The surface that this binder covers is a mixed patch of strands, loops and helix residues, where acidic glutamates sit beside greasy isoleucines, a proline and two tyrosines. It belongs to a polyketide cyclase/dehydrase and lipid transport protein from Bacteroidota. The binder is a nanobody, numbered sequentially along its chain. Every structure and every outcome described here comes from computation; nobody has measured binding at the bench.

Target: MAKPLEIVSKITKNNCMDSQLYAFVSDFRNFAAMVPEEHRDKAQFSEHSVTIQVMQSIQVSLQIIEEEPYKLIKLGSEQSKEFCIWIQLKQVAPYDTRIRITLHAEIPMMAKMFAKGKLQTFVDGFADALAQIPVYAFQGNNLN

Starting binder: EVQLVESGGGLVQAGGSLRLSCVASGITVGSAFMAWYRQPPGNERDWVATIWDDKEHYADSVKGRFTVSRDNAKNTLYLQMNSLEPEDTATYYCWDKRNHIWGQGTLVTVSS

Folding the sequences together gives this model.
């Protein structure tokens, strides 16, 4: 039995407090403007969920299933463990919050060979995107 | 003012059952993203279960034994705990994401 594919991003950094970044990422509607223009029609966001069109007939729906305030948001589906994403935040100093994205996928071994590089690019890009959120985007006053 | 009040904890023998309640005021439980956590003695708070939009998710350690639910008429969140094990001993807290509010907790002690 093959182990789930695990992809771990590079560690990136945003010059913000963990509370600011957490408040932003815990409401998935904030991600809509971060999606590259060529892919915006392939993702639908709600406060706690996202649906992404991956391939011609393949759609992935994820929702927030677990949170550790200021530190962790885990996404997955209710019906399986086939696809899980962890957004991990760690403030190491004032205005220095580190970011790591972990993805697990339970996919056939041959599909792993095709997917690994693309998924690595995805999680690294996601970590970069969070690192690049500008300070003015954190102007919200609550953690909703 | 938003408040969450847990109750229903107590001493129970292994294999037993308890139902915890979290009575909310200031929010509508039926439309809220809410969760149960537990803090074992001397340890950090651990996630137990989440409920939102009639969808439920459970930590692996409690899946199949615990059920989260709610009663909108009573504005109350429940945690039904079955087949309790000594490792389930903890103070149990409910959490409302929107307001970032915790209850004061209810202690569950499971004896062998």
């Amino acid at each position: 039995m093959a182990k789930p594919l695990e992809i771990v991003s590079k560690i990136t950094k945003n010059n913000c407090m963990d509370s600011q970044l957490y408040a932003f990422v815990s409401d998935f509607r904030n991600f809509a403007a971060m999606v590259p223009e060529e892919h915006r029609d392939k993702a639908q966001f709600s406060e706690h969920s996202v649906t992404i069109q991956v391939m011609q007939s393949i759609q992935v729906s994820l929702q927030i299933i677990e949170e550790e305030p200021y530190k962790l948001i885990k996404l997955g589906s209710e019906q399986s463990k086939e696809f899980c994403i962890w957004i991990q935040l760690k403030q190491v100093a004032p205005y220095d919050t580190r970011i790591r994205i972990t993805l697990h996928a339970e996919i056939p071994m041959m599909a792993k060979m095709f997917a690994k590089g693309k998924l690595q690019t995805f999680v690294d890009g996601f970590a970069d995107a969070l690192a690049q959120i500008p300070v003015y985007a954190f102007q919200g006053n609550n953690l909703n | 003012e938003v408040q969450l009040v847990e109750s229903g904890g107590g001493l129970v023998q292994a294999g037993g059952s308890l139902r915890l309640s979290c009575v909310a005021s200031g929010i509508t439980v039926g439309s809220a993203f809410m969760a149960w956590y537990r803090q074992p003695p001397g340890n950090e708070r651990d996630w137990v279960a989440t409920i939102w939009d009639d969808k439920e998710h459970y930590a692996d350690s409690v899946k199949g034994r615990f059920t989260v639910s709610r009663d909108n008429a009573k504005n109350t969140l429940y945690l039904q705990m079955n087949s309790l094990e000594p490792e389930d001993t903890a103070t149990y807290y409910c959490w409302d994401k929107r307001n970032h509010i915790w209850g004061q907790g209810t202690l569950v002690t499971v004896s062998s």

In the starting model, the binder's CDR2 and CDR3 supply most of the contacts. Its framework helps: binder Tyr37 hydrogen-bonds to the backbone of target Glu67, and binder Trp47 lies against target Ile65 and Glu66.

**Variant 1: W95N/H100M**

Q: In CDR3, binder Trp95 rests on target Glu67 and Pro69, while binder His100 only grazes target Tyr70. Is W95N/H100M predicted to strengthen or weaken the complex with the target?

A: It weakens it, by a large margin, so the starting binder remains the best design so far. Neither new side chain is placed reliably against the target. Asn95 is small and polar, and probably cannot replace the broad aromatic face of Trp, but the paired edits leave their shares unresolved.

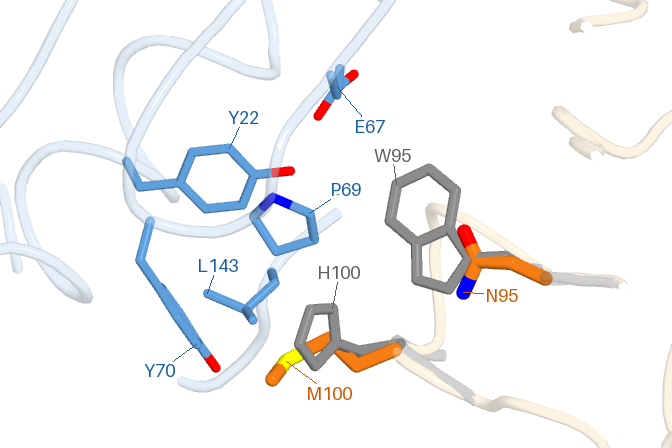
Close-up of W95N/H100M laid onto the earlier design's pose, with old side chains gray, new ones orange, and target Tyr22, Glu67, Pro69, Tyr70 and Leu143 blue. Throughout, dashed lines are the polar contacts of just the one model drawn; a bond that most other predictions lack is treated as absent in the text.

**Variant 2: F33Y/H100G**

Q: Binder Phe33, in CDR1, sits against target His48 and Ile64. Binder His100 in CDR3 still has only its slight touch on target Tyr70. Does F33Y/H100G do anything to predicted binding at all?

A: Yes, it weakens it greatly, and the best design so far is unchanged. The model gives no dependable position for Tyr33 or Gly100. Tyr adds a polar hydroxyl to a ring that was touching greasy Ile64, which may be unwelcome; Gly removes a side chain altogether. The variant cannot say which edit matters more.

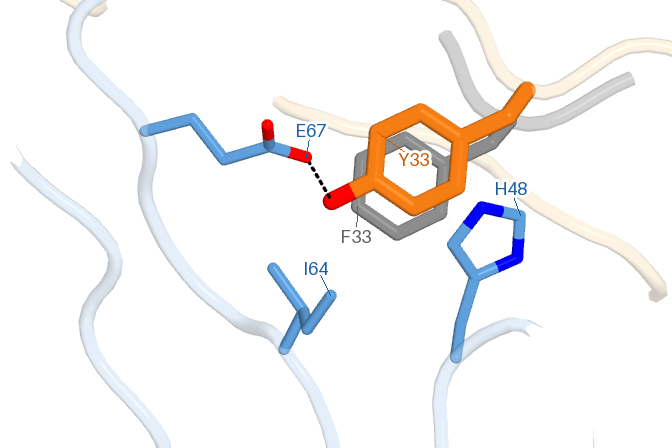
Close-up of F33Y, with target His48, Ile64 and Glu67 drawn.

**Variant 3: W52H**

Q: Binder Trp52, in CDR2, lies on target His48. What is the expected affinity change for the W52H variant?

A: A large decrease; the starting binder is kept. His52 is modelled with a hydrogen bond to the backbone of target Ile64, and binder Trp102 newly touches target Pro69, yet the contact with His48 is gone. The likely reason is lost aromatic surface, which the new contacts do not appear to repay.

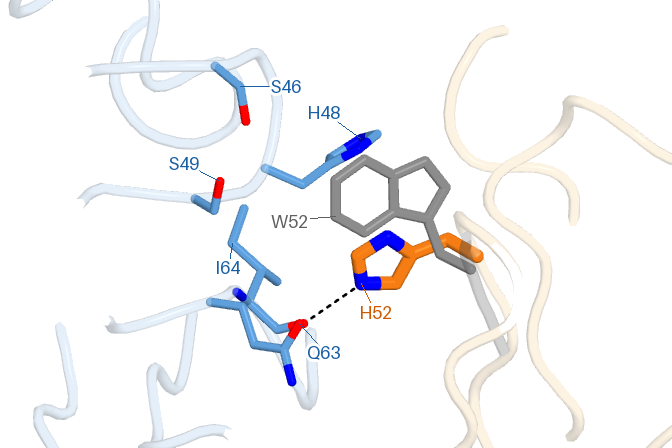
Close-up of W52H, with target Ser46, His48, Ser49, Gln63 and Ile64 drawn.

**Variant 4: K55R/R98Y**

Q: Binder Lys55, in CDR2, lies along target Glu78. Binder Arg98, in CDR3, has no lasting contact with the target. For predicted binding, which tag fits K55R/R98Y: better, worse or tie?

A: Worse, and by a lot, so neither edit is carried forward. Both new residues lack a trustworthy placement. K55R keeps the positive charge near Glu78, whereas R98Y removes one from a surface rich in glutamates. That loss may contribute, but the pair does not isolate it.

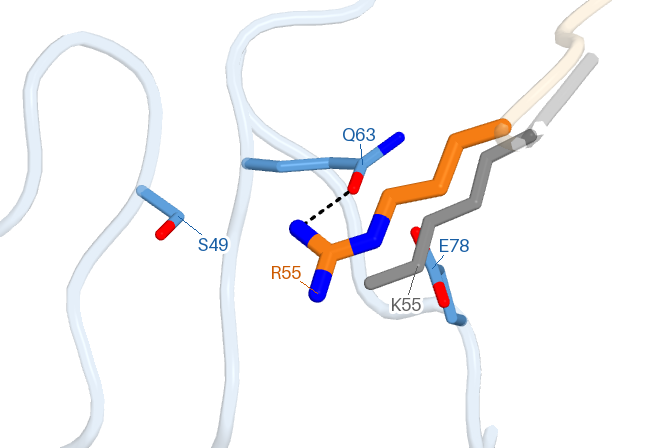
Close-up of K55R, with target Ser49, Gln63 and Glu78 drawn.

**Variant 5: W95F**

Q: Binder Trp95 in CDR3 covers target Glu67 and Pro69. This time it changes alone, to another aromatic residue. Is W95F predicted to strengthen or weaken the complex?

A: It weakens it severely, and the best design so far stands. Phe95 has no well-defined position at the interface. Since Phe is aromatic too, aromaticity alone seems insufficient; the larger Trp surface is probably needed.

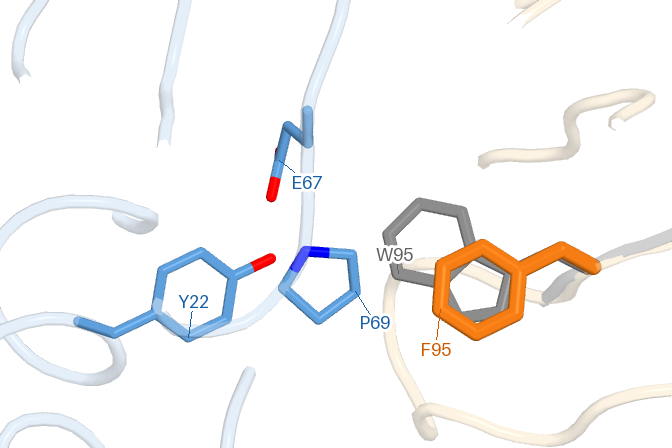
Close-up of W95F laid onto the earlier design's pose, with target Tyr22, Glu67 and Pro69 drawn.

**Variant 6: K97R**

Q: Binder Lys97, in CDR3, is the busiest residue in the interface. It forms a salt bridge with target Glu67, hydrogen-bonds to target His48 and to the backbone of target Ser26, and nestles against all three residues. Does K97R do anything to predicted binding at all?

A: Yes, it weakens it sharply, so Lys97 stays. The model cannot settle Arg97 into a reliable set of contacts. The positive charge is retained, so charge is evidently not the whole story; the bulkier Arg head group may suit this crowded spot poorly.

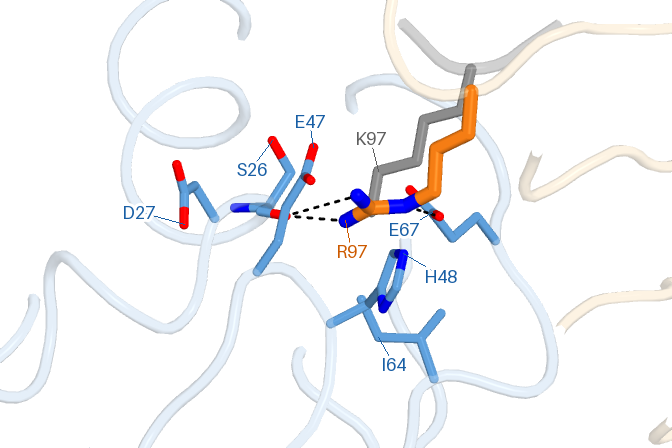
Close-up of K97R, with target Ser26, Asp27, Glu47, His48, Ile64 and Glu67 drawn.

**Variant 7: W52L**

Q: Binder Trp52 in CDR2, the residue against target His48, is now replaced by a greasy but non-aromatic side chain. What is the expected affinity change for W52L?

A: Again a large decrease, with no change to the best design so far. Leu52 is not positioned with any certainty. Leu is hydrophobic but smaller and without a ring, so greasiness by itself probably cannot stand in for Trp.

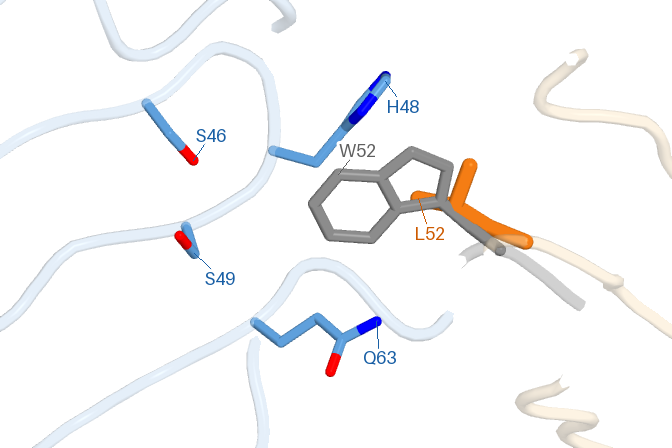
Close-up of W52L, with target Ser46, His48, Ser49 and Gln63 drawn.

**Variant 8: K55N**

Q: Binder Lys55 in CDR2 lies along target Glu78, without a modelled salt bridge. Which tag fits the predicted binding of K55N: better, worse or tie?

A: Better, and K55N becomes part of the best design so far. Asn55 hydrogen-bonds to target Gln63 and rests against it, and binder Trp52 now reaches Gln63 too. A short polar side chain suits a polar glutamine, which plausibly outweighs the lost contact with Glu78.

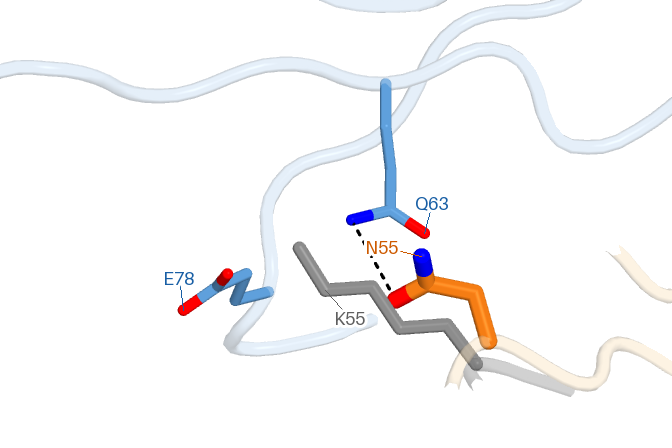
Close-up of K55N, with target Gln63 and Glu78 drawn.

**Variant 9: K97S/H100Y**

Q: In the updated design, binder Lys97 keeps its salt bridge to target Glu67 and its links to target Ser26 and His48. Binder His100, also in CDR3, now lies against target Tyr22. Is K97S/H100Y predicted to strengthen or weaken the complex?

A: It weakens it heavily, and the design carrying K55N remains the best. Neither Ser97 nor Tyr100 is confidently located. Ser is short and uncharged, so it cannot form the salt bridge with Glu67, a likely part of the loss; the effect of Tyr100 is not separated.

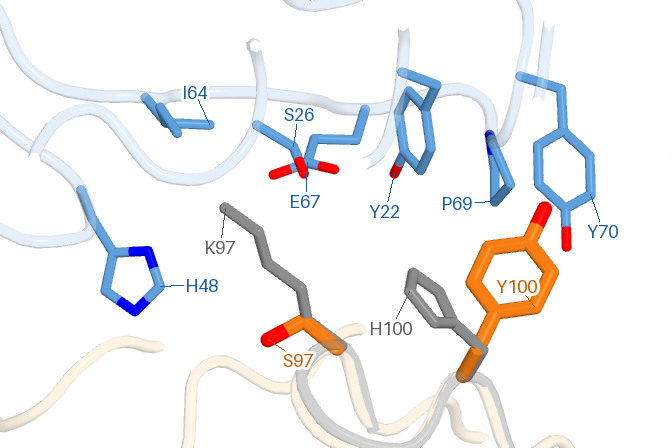
Close-up of K97S/H100Y laid onto the earlier design's pose, with target Tyr22, Ser26, His48, Ile64, Glu67, Pro69 and Tyr70 drawn.

**Variant 10: R98D**

Q: In the current model, binder Arg98 in CDR3 forms a salt bridge with target Glu47, though target Arg29 is a like charge nearby. Does R98D do anything to predicted binding at all?

A: Yes, it weakens it by a wide margin, so Arg98 is retained. No firm placement emerges for Asp98. The edit turns a positive charge negative close to Glu47, so attraction probably gives way to repulsion.

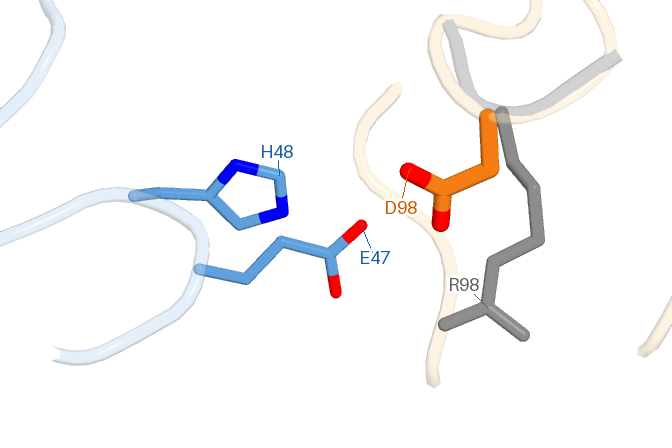
Close-up of R98D laid onto the earlier design's pose, with target Glu47 and His48 drawn.

**Variant 11: W52R**

Q: Binder Trp52 in CDR2 now touches both target His48 and target Gln63. What is the expected affinity change for W52R?

A: A large decrease; the best design so far is untouched. Arg52 has no contacts that the model supports firmly. Arg is long and charged but lacks an aromatic ring, so size without that flat surface is probably not enough here.

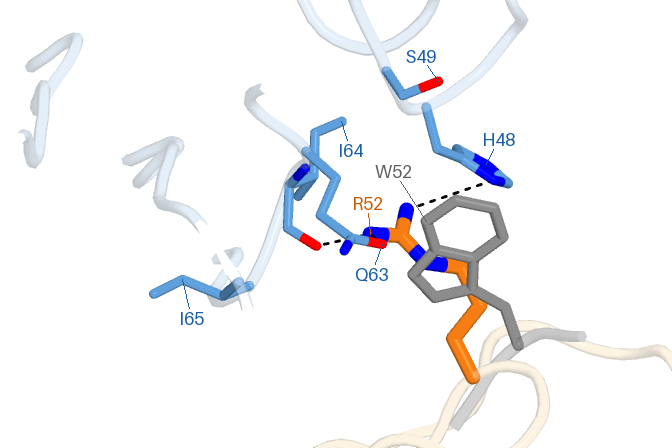
Close-up of W52R, with target His48, Ser49, Gln63, Ile64 and Ile65 drawn.

**Variant 12: Y58F/H100M**

Q: Binder Tyr58, in CDR2, makes no stable contact with the target, while binder His100 in CDR3 lies against target Tyr22. Which tag fits the predicted binding of Y58F/H100M: better, worse or tie?

A: Better, and both edits are carried forward. Phe58 still makes no lasting contact, but Met100 reaches target Tyr22, Pro69 and Tyr70. A flexible, greasy Met plausibly suits those rings, although the variant does not prove that H100M deserves all the credit.

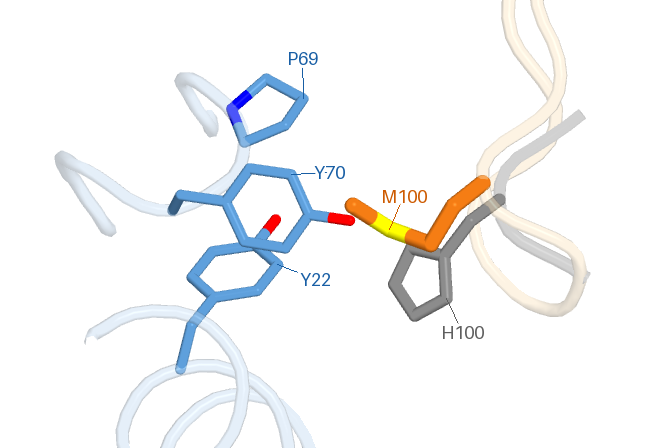
Close-up of H100M, with target Tyr22, Pro69 and Tyr70 drawn.

**Variant 13: W52F/R98F**

Q: Binder Trp52 in CDR2 spans target His48 and Gln63. Binder Arg98 in CDR3 has no stable target contact in this latest model. Is W52F/R98F predicted to strengthen or weaken the complex?

A: It weakens it strongly, leaving the best design so far as it was. Both Phe residues lack a dependable pose. Phe52 is aromatic but smaller than Trp, and Phe98 gives up a positive charge; either change could hurt, and the pair does not tell them apart.

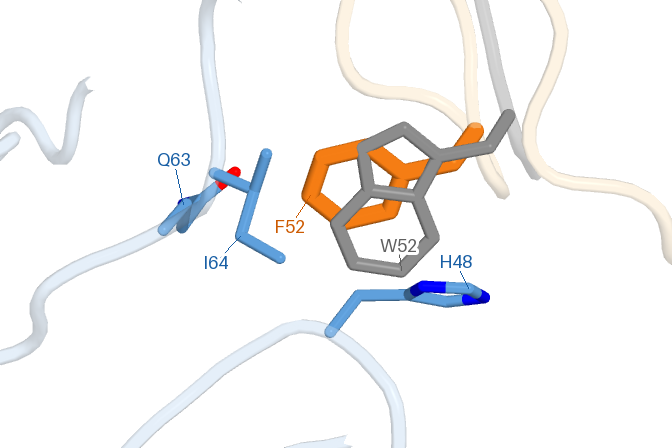
Close-up of W52F, with target His48, Gln63 and Ile64 drawn.

**Variant 14: T50Y**

Q: The side chain of binder Thr50, in CDR2, hydrogen-bonds to the backbone of target Ile65. Does T50Y do anything to predicted binding at all?

A: Yes, it weakens it markedly, to a far worse result, and Thr50 stays. The model finds no secure place for Tyr50. Tyr also carries a hydroxyl, so its much greater bulk is the likelier problem.

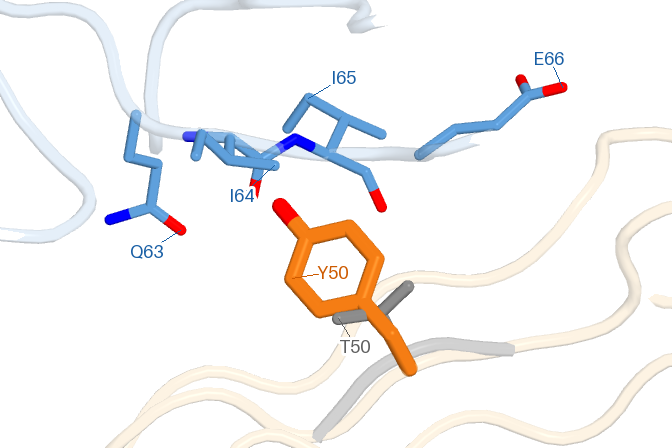
Close-up of T50Y laid onto the earlier design's pose, with target Gln63, Ile64, Ile65 and Glu66 drawn.

**Variant 15: N55R/H57Y**

Q: In CDR2, binder Asn55 hydrogen-bonds to target Gln63 and rests on it. Binder His57 also hydrogen-bonds to Gln63, touching both it and target Ile65. What is the expected affinity change for N55R/H57Y?

A: An increase, so both edits join the best design so far. Arg55 stays against Gln63 and gains a salt bridge with target Glu78; Tyr57 keeps Ile65 but loses Gln63. Nearby, binder Thr50 now touches Ile65, and binder Trp52 hydrogen-bonds to the backbone of target Ile64. Opposite charges at Arg55 and Glu78 offer a plausible reason, though the two edits are not separated.

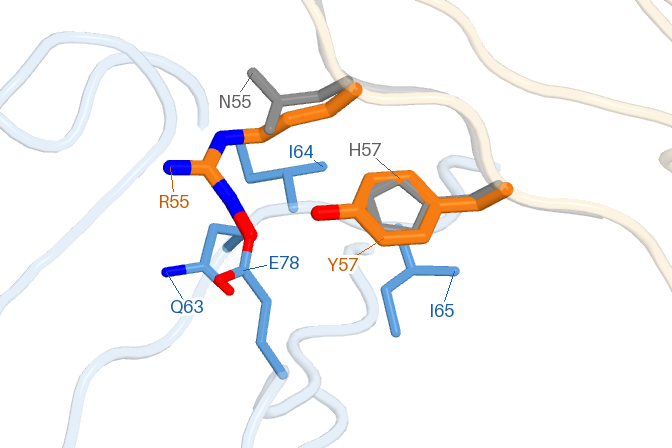
Close-up of N55R/H57Y, with target Gln63, Ile64, Ile65 and Glu78 drawn.

**The overall best**

The design carrying N55R/H57Y, together with the earlier Y58F/H100M, is the overall best, and is predicted to bind far better than the starting binder.

Final binder: EVQLVESGGGLVQAGGSLRLSCVASGITVGSAFMAWYRQPPGNERDWVATIWDDREYFADSVKGRFTVSRDNAKNTLYLQMNSLEPEDTATYYCWDKRNMIWGQGTLVTVSS

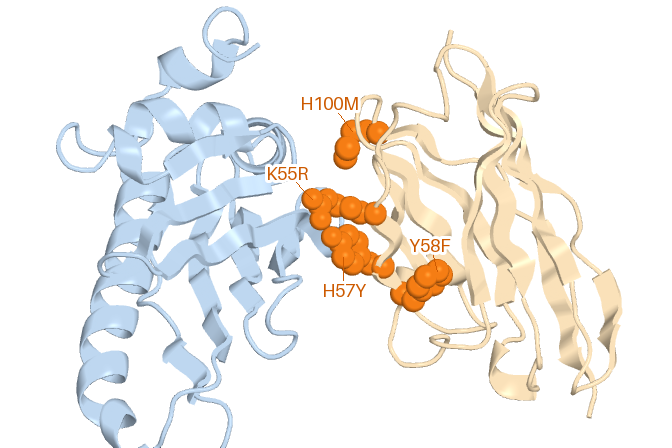
The whole final complex, with the target pale blue, the binder pale orange, and the side chains that differ from the start shown as orange spheres.

**What this target wants from a binder**

The predictions favor keeping Trp at binder position 52, against target His48 and Gln63. His, Leu and Arg each fail there alone, and Phe fails alongside R98F. They also favor Trp at 95, near target Pro69: Phe fails alone, and Asn fails in a pair. Lys97 looks equally hard to replace, since it joins target Ser26, His48 and Glu67; even Arg, with the same charge, is predicted to be far worse.

Binder position 50 favors a small side chain that can hydrogen-bond to the backbone of target Ile65, and Tyr appears too large. Position 98 favors Arg near target Glu47. Asp is clearly disfavored, while the evidence against Tyr and Phe comes only from paired edits. Phe33 is worth keeping against target His48 and Ile64, though its one test was also paired.

Position 55 is more adaptable. Asn improves on Lys by meeting target Gln63, and Arg can meet both Gln63 and Glu78. Arg succeeds with H57Y but fails with R98Y, so its surroundings matter. At 100, Met looks promising beside target Tyr22, Pro69 and Tyr70, but it has never been tested alone. Above all, the predictions advise against trimming the large Trp surfaces or placing negative charge near the target's glutamates.